Researcher: The target is an Apple domain of human plasma kallikrein: CHSKIYPGVDFGGEELNVTFVKGVNVCQETCTKMIRCQFFTYSLLPEDCKEEKCKCFLRLSMDGSPTRIAYGTQGSSGYSLRLC

The starting nanobody is: QWQLVESGGGLVQAGGSLRLSCTASGFTLSNYSNAWYRQTAGNEREWVAFINRGGSTKYAKSVKGRFTISRDNAKNTVYLQMNSLKPEDTAVYYCATIDKKGSRRYARVYWGQGTPVTVSS

Structure prediction before any mutation:
Amino acid sequence: CHSKIYPGVDFGGEELNVTFVKGVNVCQETCTKMIRCQFFTYSLLPEDCKEEKCKCFLRLSMDGSPTRIAYGTQGSSGYSLRLC
Amino acid sequence: QWQLVESGGGLVQAGGSLRLSCTASGFTLSNYSNAWYRQTAGNEREWVAFINRGGSTKYAKSVKGRFTISRDNAKNTVYLQMNSLKPEDTAVYYCATIDKKGSRRYARVYWGQGTPVTVSS
């Protein structure tokens, strides 16, 4: 069970969906409610934000772990809470 | 090697104005998107103003109409003109360069040291 939010980190994987939400916790909730979503990245880059909502990237991979992890970005990443 | 140096912060009365400057060294600022962010204690940094490589601008709702981002390419400097300041604008303001060139699947953000702005009522 990985409930922690990782600031400054991008979790790469296969894209299931991209949606605009207000806050990283809402992004995690969205991933948790989506049965195939394993992890997410919530972007705070200005080009990824509209009004007070920002892109929530909902992702998966073959083994449930990010295929790439990138640092030094503006945003936060985490895992679905479904297995908690 | 990449450096961003901010200046212009300080104490100002509500309704007043400040101009923040951010001078880049080690790279050409106009080759990237640039932004101003601000941060209050206990909160994450939030963007307030953004300028892309082509000069198009975007503002957070809370500052639209009051703040203006601009860039002087000859001086390798980005500015934030802050007018009609409110106590809610009190924060540490950070200059940022967003490197999202090419086919990269993420953006690297380079930060300045931050310049404190206090708006008293």

Modeller: All structures and binding effects here are computed, not measured.

Researcher: Numbering sequentially along each chain, the first trial is Tyr106→Pro in the binder's CDR3. What happens?

Modeller: It underperforms the start in silico. Neither version can be placed reliably on the target, so no contacts explain why. The start remains the parent, the design each new swap builds on.

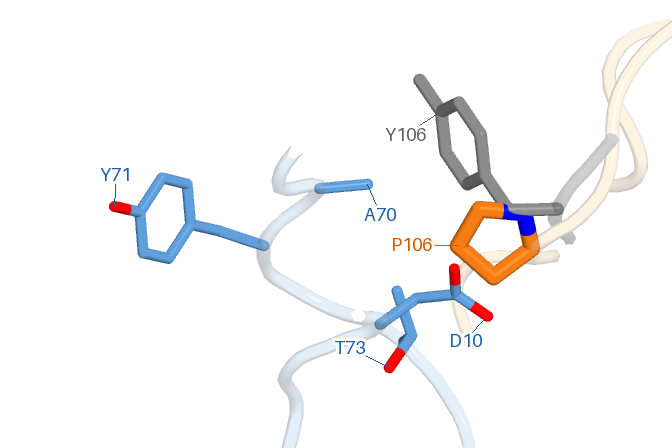
Tyr106→Pro, with the old side chain gray, the new one orange, and target Asp10, Ala70, Tyr71 and Thr73 blue. In every panel, a dashed line is a polar contact in that particular model; the text follows the consensus of the predictions, so the two can differ.

Researcher: And Lys100→Arg/Tyr106→Pro, both in CDR3?

Modeller: The modelled interaction gets slightly stronger, making this the parent. There is now a credible pose, with Arg100 forming salt bridges to target Glu47 and Asp48, and Pro106 resting against target Asp10 and Ala70. Since proline alone hurt, the gain points to arginine, whose broad guanidinium group may span the neighbouring helical acids better than lysine's amine.

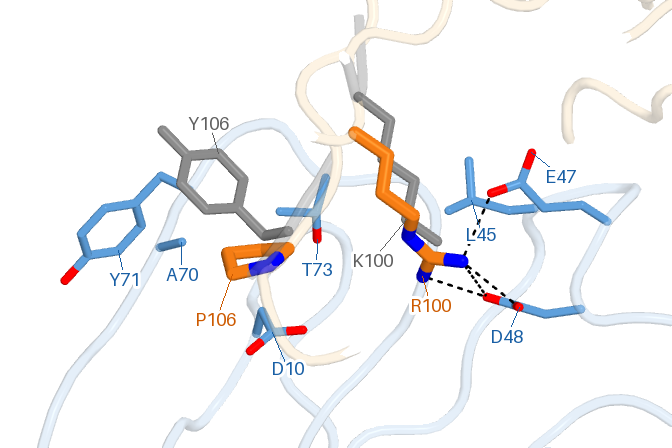
Lys100→Arg/Tyr106→Pro, with target residues including Asp10, Glu47, Asp48 and Ala70.

Researcher: What does Val109→Ser do, late in CDR3?

Modeller: It is predicted to weaken binding, so valine stays. Val109 lies against target Gln74, whereas the serine variant has no dependable pose. A small polar side chain probably cannot supply valine's packing.

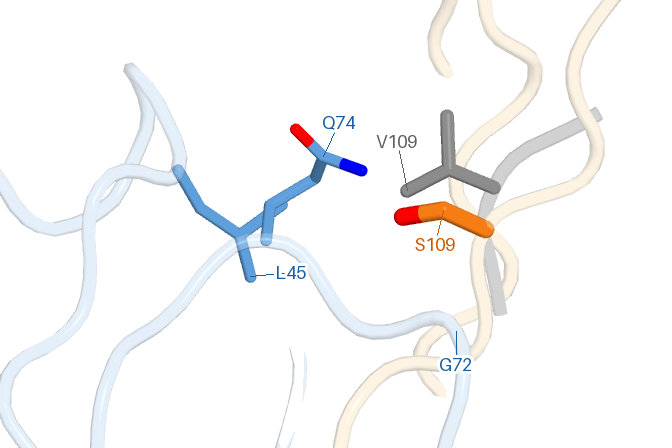
Val109→Ser, with target Leu45, Gly72 and Gln74.

Researcher: How about reversing a CDR3 charge with Arg104→Asp?

Modeller: Predicted binding is essentially unchanged, and the parent stays. Arginine only grazes target Arg59, while aspartate hydrogen-bonds through its backbone to target Arg68. Neither side chain seems to contribute much in this parent.

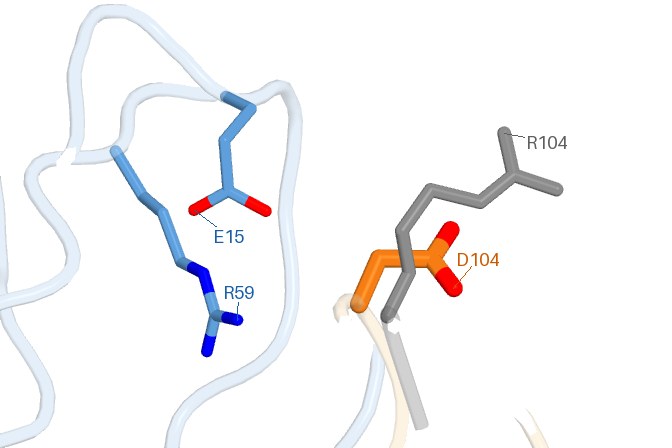
Arg104→Asp, with target Glu15 and Arg59.

Researcher: What about Ser33→His in CDR1?

Modeller: That underperforms in silico and is dropped. Ser33 just brushes target Glu47, and with histidine the binder's placement becomes uncertain. There may be too little room for a ring.

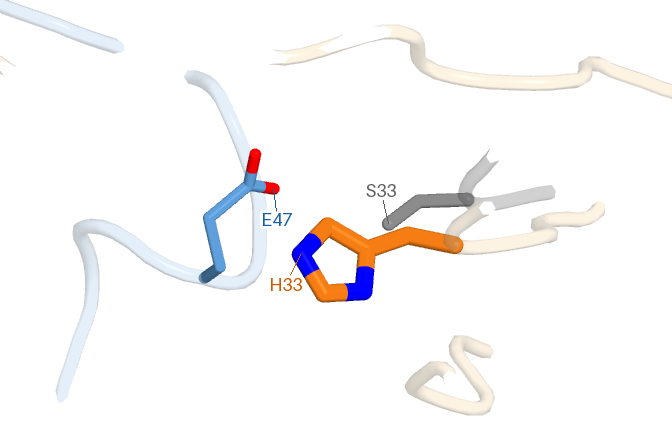
Ser33→His, with target Glu47.

Researcher: And Ser33→Tyr/Ala35→Glu in the same loop?

Modeller: The modelled interaction gets far weaker, so neither is kept. Ser33 and Ala35 lightly touch target Glu47 and Pro46, respectively, and the variant lacks a reliable pose. Tyrosine could crowd that helix, and glutamate could repel its acids, but this trial cannot separate the effects.

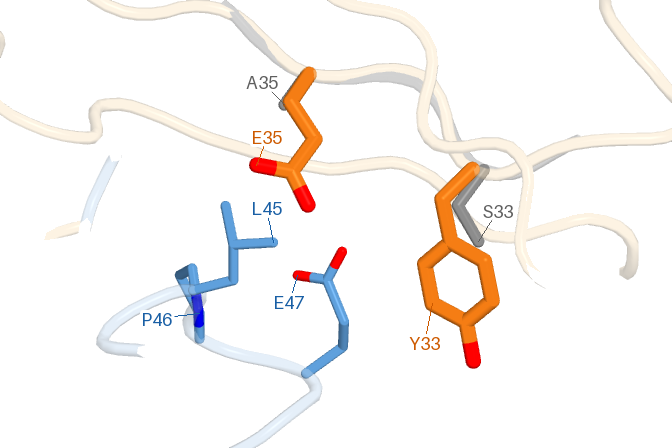
Ser33→Tyr/Ala35→Glu, with the old binder overlaid on the new pose beside target Leu45, Pro46 and Glu47.

Researcher: What comes of Lys58→Val/Arg105→Asp, in CDR2 and CDR3?

Modeller: The pair is predicted to weaken binding and is set aside. In the parent, Lys58 hydrogen-bonds to the backbone of target Pro46 and Cys49, while Arg105 has no consistent partner. The variant's pose is unresolved. Valine's side chain cannot make those bonds, which is a plausible cause, though the charge reversal may also matter.

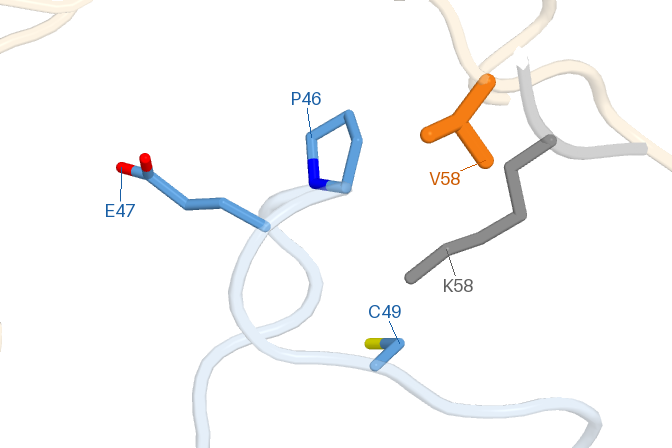
Lys58→Val, with target Pro46, Glu47 and Cys49.

Researcher: How does Ala107→Gly fare in CDR3?

Modeller: It outperforms the parent in silico and replaces it. Alanine's packing against target Leu45 gives way to a hydrogen bond from the glycine backbone to target Thr73. Glycine's flexibility probably lets the loop settle differently. Binder Arg100 now meets Leu45, though it also nears the like-charged target Lys55. The backbone of binder Arg104 bonds to target Arg59, and binder Pro106 leaves target Ala70.

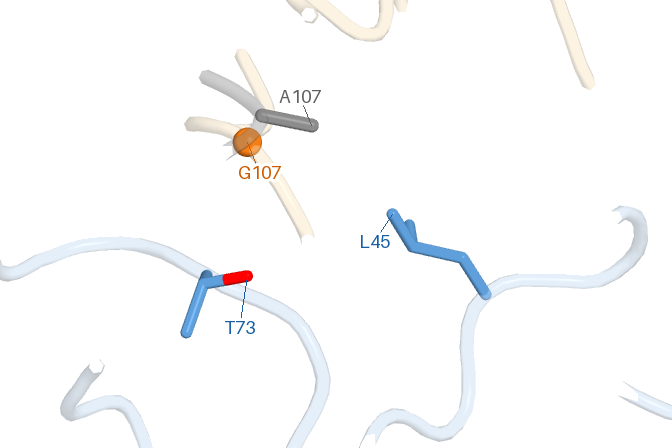
Ala107→Gly, with target Leu45 and Thr73.

Researcher: What does Arg104→Asn do on that parent?

Modeller: It is predicted to strengthen binding and is carried forward. Both residues make the same backbone hydrogen bond to target Arg59, and binder Arg100 loses its packing against target Leu45, so the contacts don't explain the gain. Less repulsion from Arg59 is conceivable, but aspartate should have offered that too and made no real difference, albeit in an earlier parent.

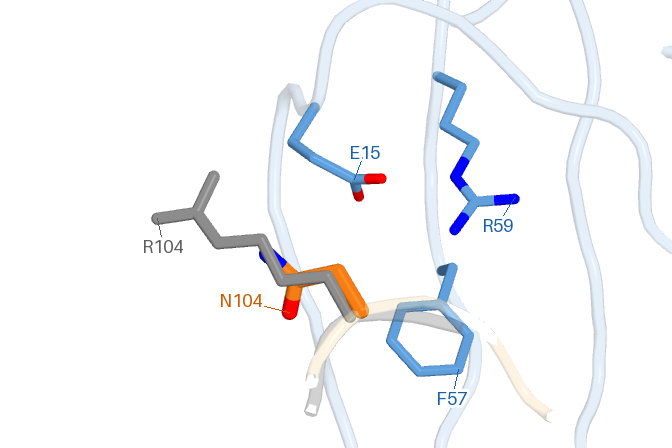
Arg104→Asn, with target Glu15, Phe57 and Arg59.

Researcher: And Val109→Tyr in CDR3?

Modeller: It underperforms by a wide margin in silico, and valine is retained. Val109 now pairs backbone to backbone with target Gly72 and nestles against target Thr73 and Gln74. With tyrosine, no convincing pose emerges. Taken with the serine result, this suggests a position suited to a compact hydrophobic side chain.

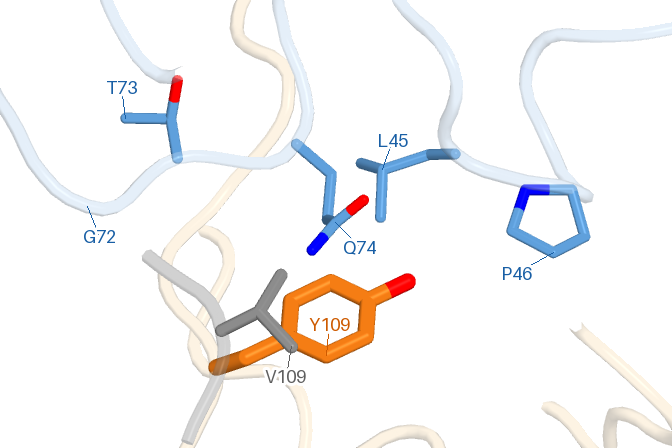
Val109→Tyr, with target residues including Gly72, Thr73 and Gln74.

Researcher: What happens with Pro106→Asn in that loop?

Modeller: The modelled interaction gets weaker, so the parent stands. Proline sits against target Asp10, Thr41, Ser43 and Thr73. Asparagine keeps Asp10 and Thr41, reaches target Phe57 and hydrogen-bonds to target Arg59, but binder Asn104 loses its own bond to Arg59. The new contacts may not repay that loss and the packing given up at Ser43 and Thr73.

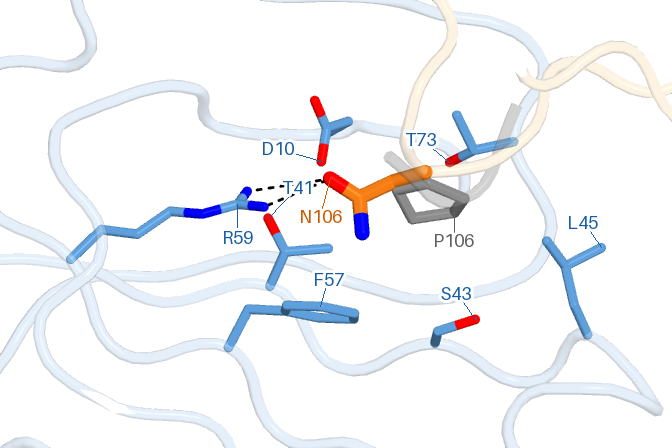
Pro106→Asn, with target residues including Asp10, Thr41, Phe57 and Arg59.

Researcher: What about Phe50→Arg in CDR2?

Modeller: That swap is predicted to weaken binding sharply and is discarded. The phenyl ring lies against target Pro46 and Glu47, while the arginine variant cannot be positioned with confidence. An acid nearby might seem to invite a positive charge, but this spot apparently depends on a flat, nonpolar face against the helix.

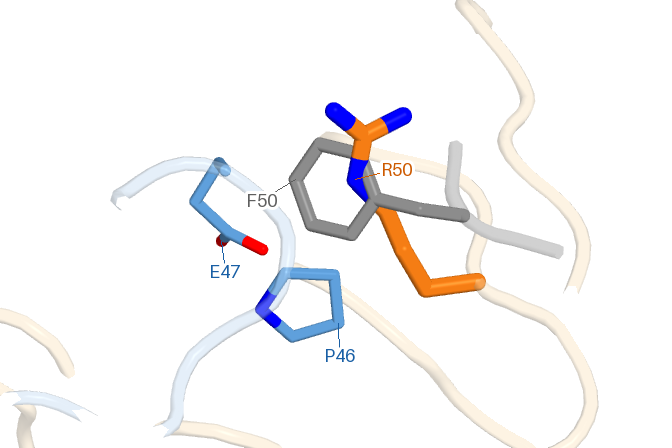
Phe50→Arg, with target Pro46 and Glu47.

Researcher: How does Pro106→Ile do in CDR3?

Modeller: It underperforms in silico, leaving the parent in place. Isoleucine keeps proline's partners, adds target Leu45, Phe57 and Gln74, and bonds through its backbone to target Asp10. However, binder Gly107 loses its hydrogen bond to target Thr73, and binder Arg105 approaches the like-charged target Arg59. Broader packing seems not to make up for disturbing the neighbours.

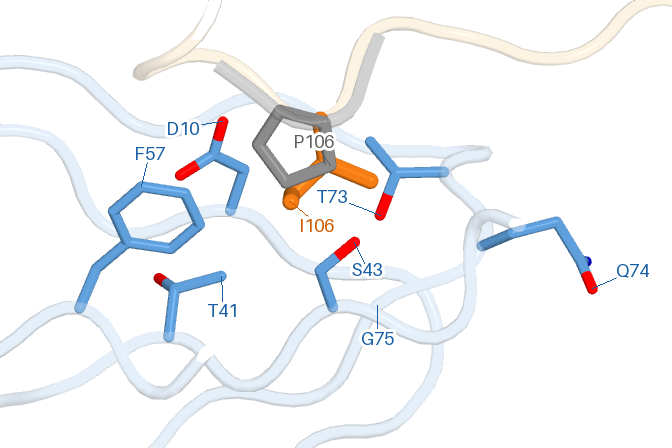
Pro106→Ile, with target residues including Asp10, Phe57, Thr73 and Gln74.

Researcher: And Pro106→Tyr, which restores the starting residue?

Modeller: The modelled interaction gets stronger, and this becomes the parent. Tyrosine contacts target Asp10, Ala70 and Thr73. Its hydroxyl hydrogen-bonds to the backbone of target Tyr71, and its own backbone bonds to Thr73. Elsewhere, binder Ile98 gains packing against target Pro46 and the backbone of binder Ser103 bonds to target Arg68, although binder Asn104 releases target Arg59. Tyrosine's advantage over asparagine and isoleucine may be that it reinforces the hydrogen bonding around Thr73.

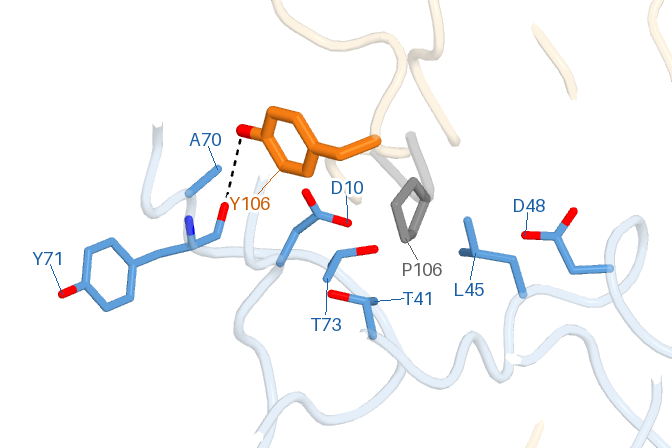
Pro106→Tyr, with target residues including Asp10, Ala70, Tyr71 and Thr73.

Researcher: What does Gly107→Ala do next door?

Modeller: It is predicted to weaken binding greatly, so glycine stays. The backbone bond from position 107 to target Thr73 survives, but binder Tyr106 loses its bond to target Tyr71, and binder Ile98 comes away from target Pro46. New contacts, including a salt bridge from binder Arg105 to target Glu15, do not compensate. Glycine beats alanine beside either proline or tyrosine, suggesting that even a methyl group distorts the loop's fit.

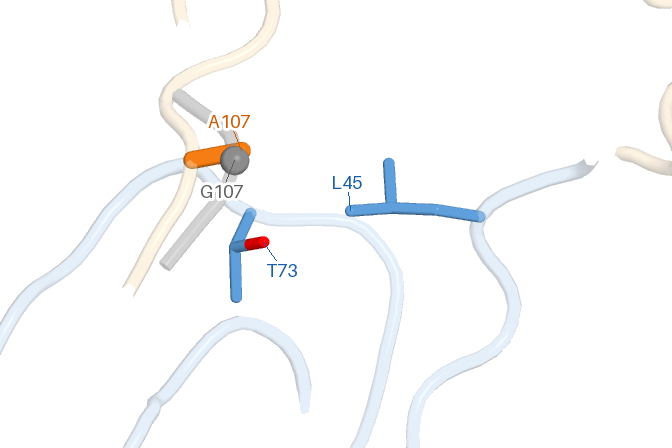
Gly107→Ala, with target Leu45 and Thr73.

Researcher: Which design is best overall?

Modeller: The one carrying Lys100→Arg/Arg104→Asn/Ala107→Gly, with tyrosine at 106 as it began. It far outperforms the start in silico and has a confidently modelled interface.

Its sequence is: QWQLVESGGGLVQAGGSLRLSCTASGFTLSNYSNAWYRQTAGNEREWVAFINRGGSTKYAKSVKGRFTISRDNAKNTVYLQMNSLKPEDTAVYYCATIDRKGSNRYGRVYWGQGTPVTVSS

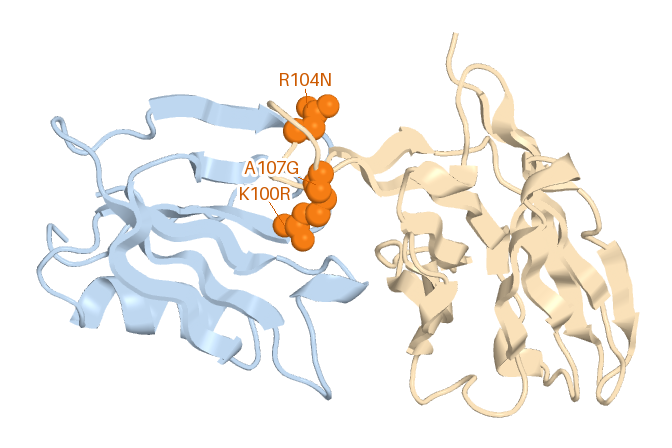
The final complex, with the target pale blue, the binder pale orange, and side chains that differ from the start as orange spheres.

Researcher: So what does this target want from a binder?

Modeller: The predictions favour holding two patches. At the target's helix from Pro46 to Asp48, they favour binder Arg100 pairing with the acids and an aromatic ring at 50, supported by Lys58 bonding to the target backbone. Along the target stretch from Ala70 to Gln74, they favour tyrosine at binder position 106, glycine at 107 and a compact hydrophobic residue at 109, all making backbone hydrogen bonds. Asparagine is preferred to arginine at 104, for unclear reasons. Binder Ile98 and the framework's Tyr37, Trp47 and Trp111 add packing, though no trial tests them.

The predictions argue against arginine at 50, alanine at 107, serine or tyrosine at 109, and probably bulk at 33. They also disfavour extra contacts that come at the expense of CDR3's hydrogen bonds to target Tyr71 and Thr73.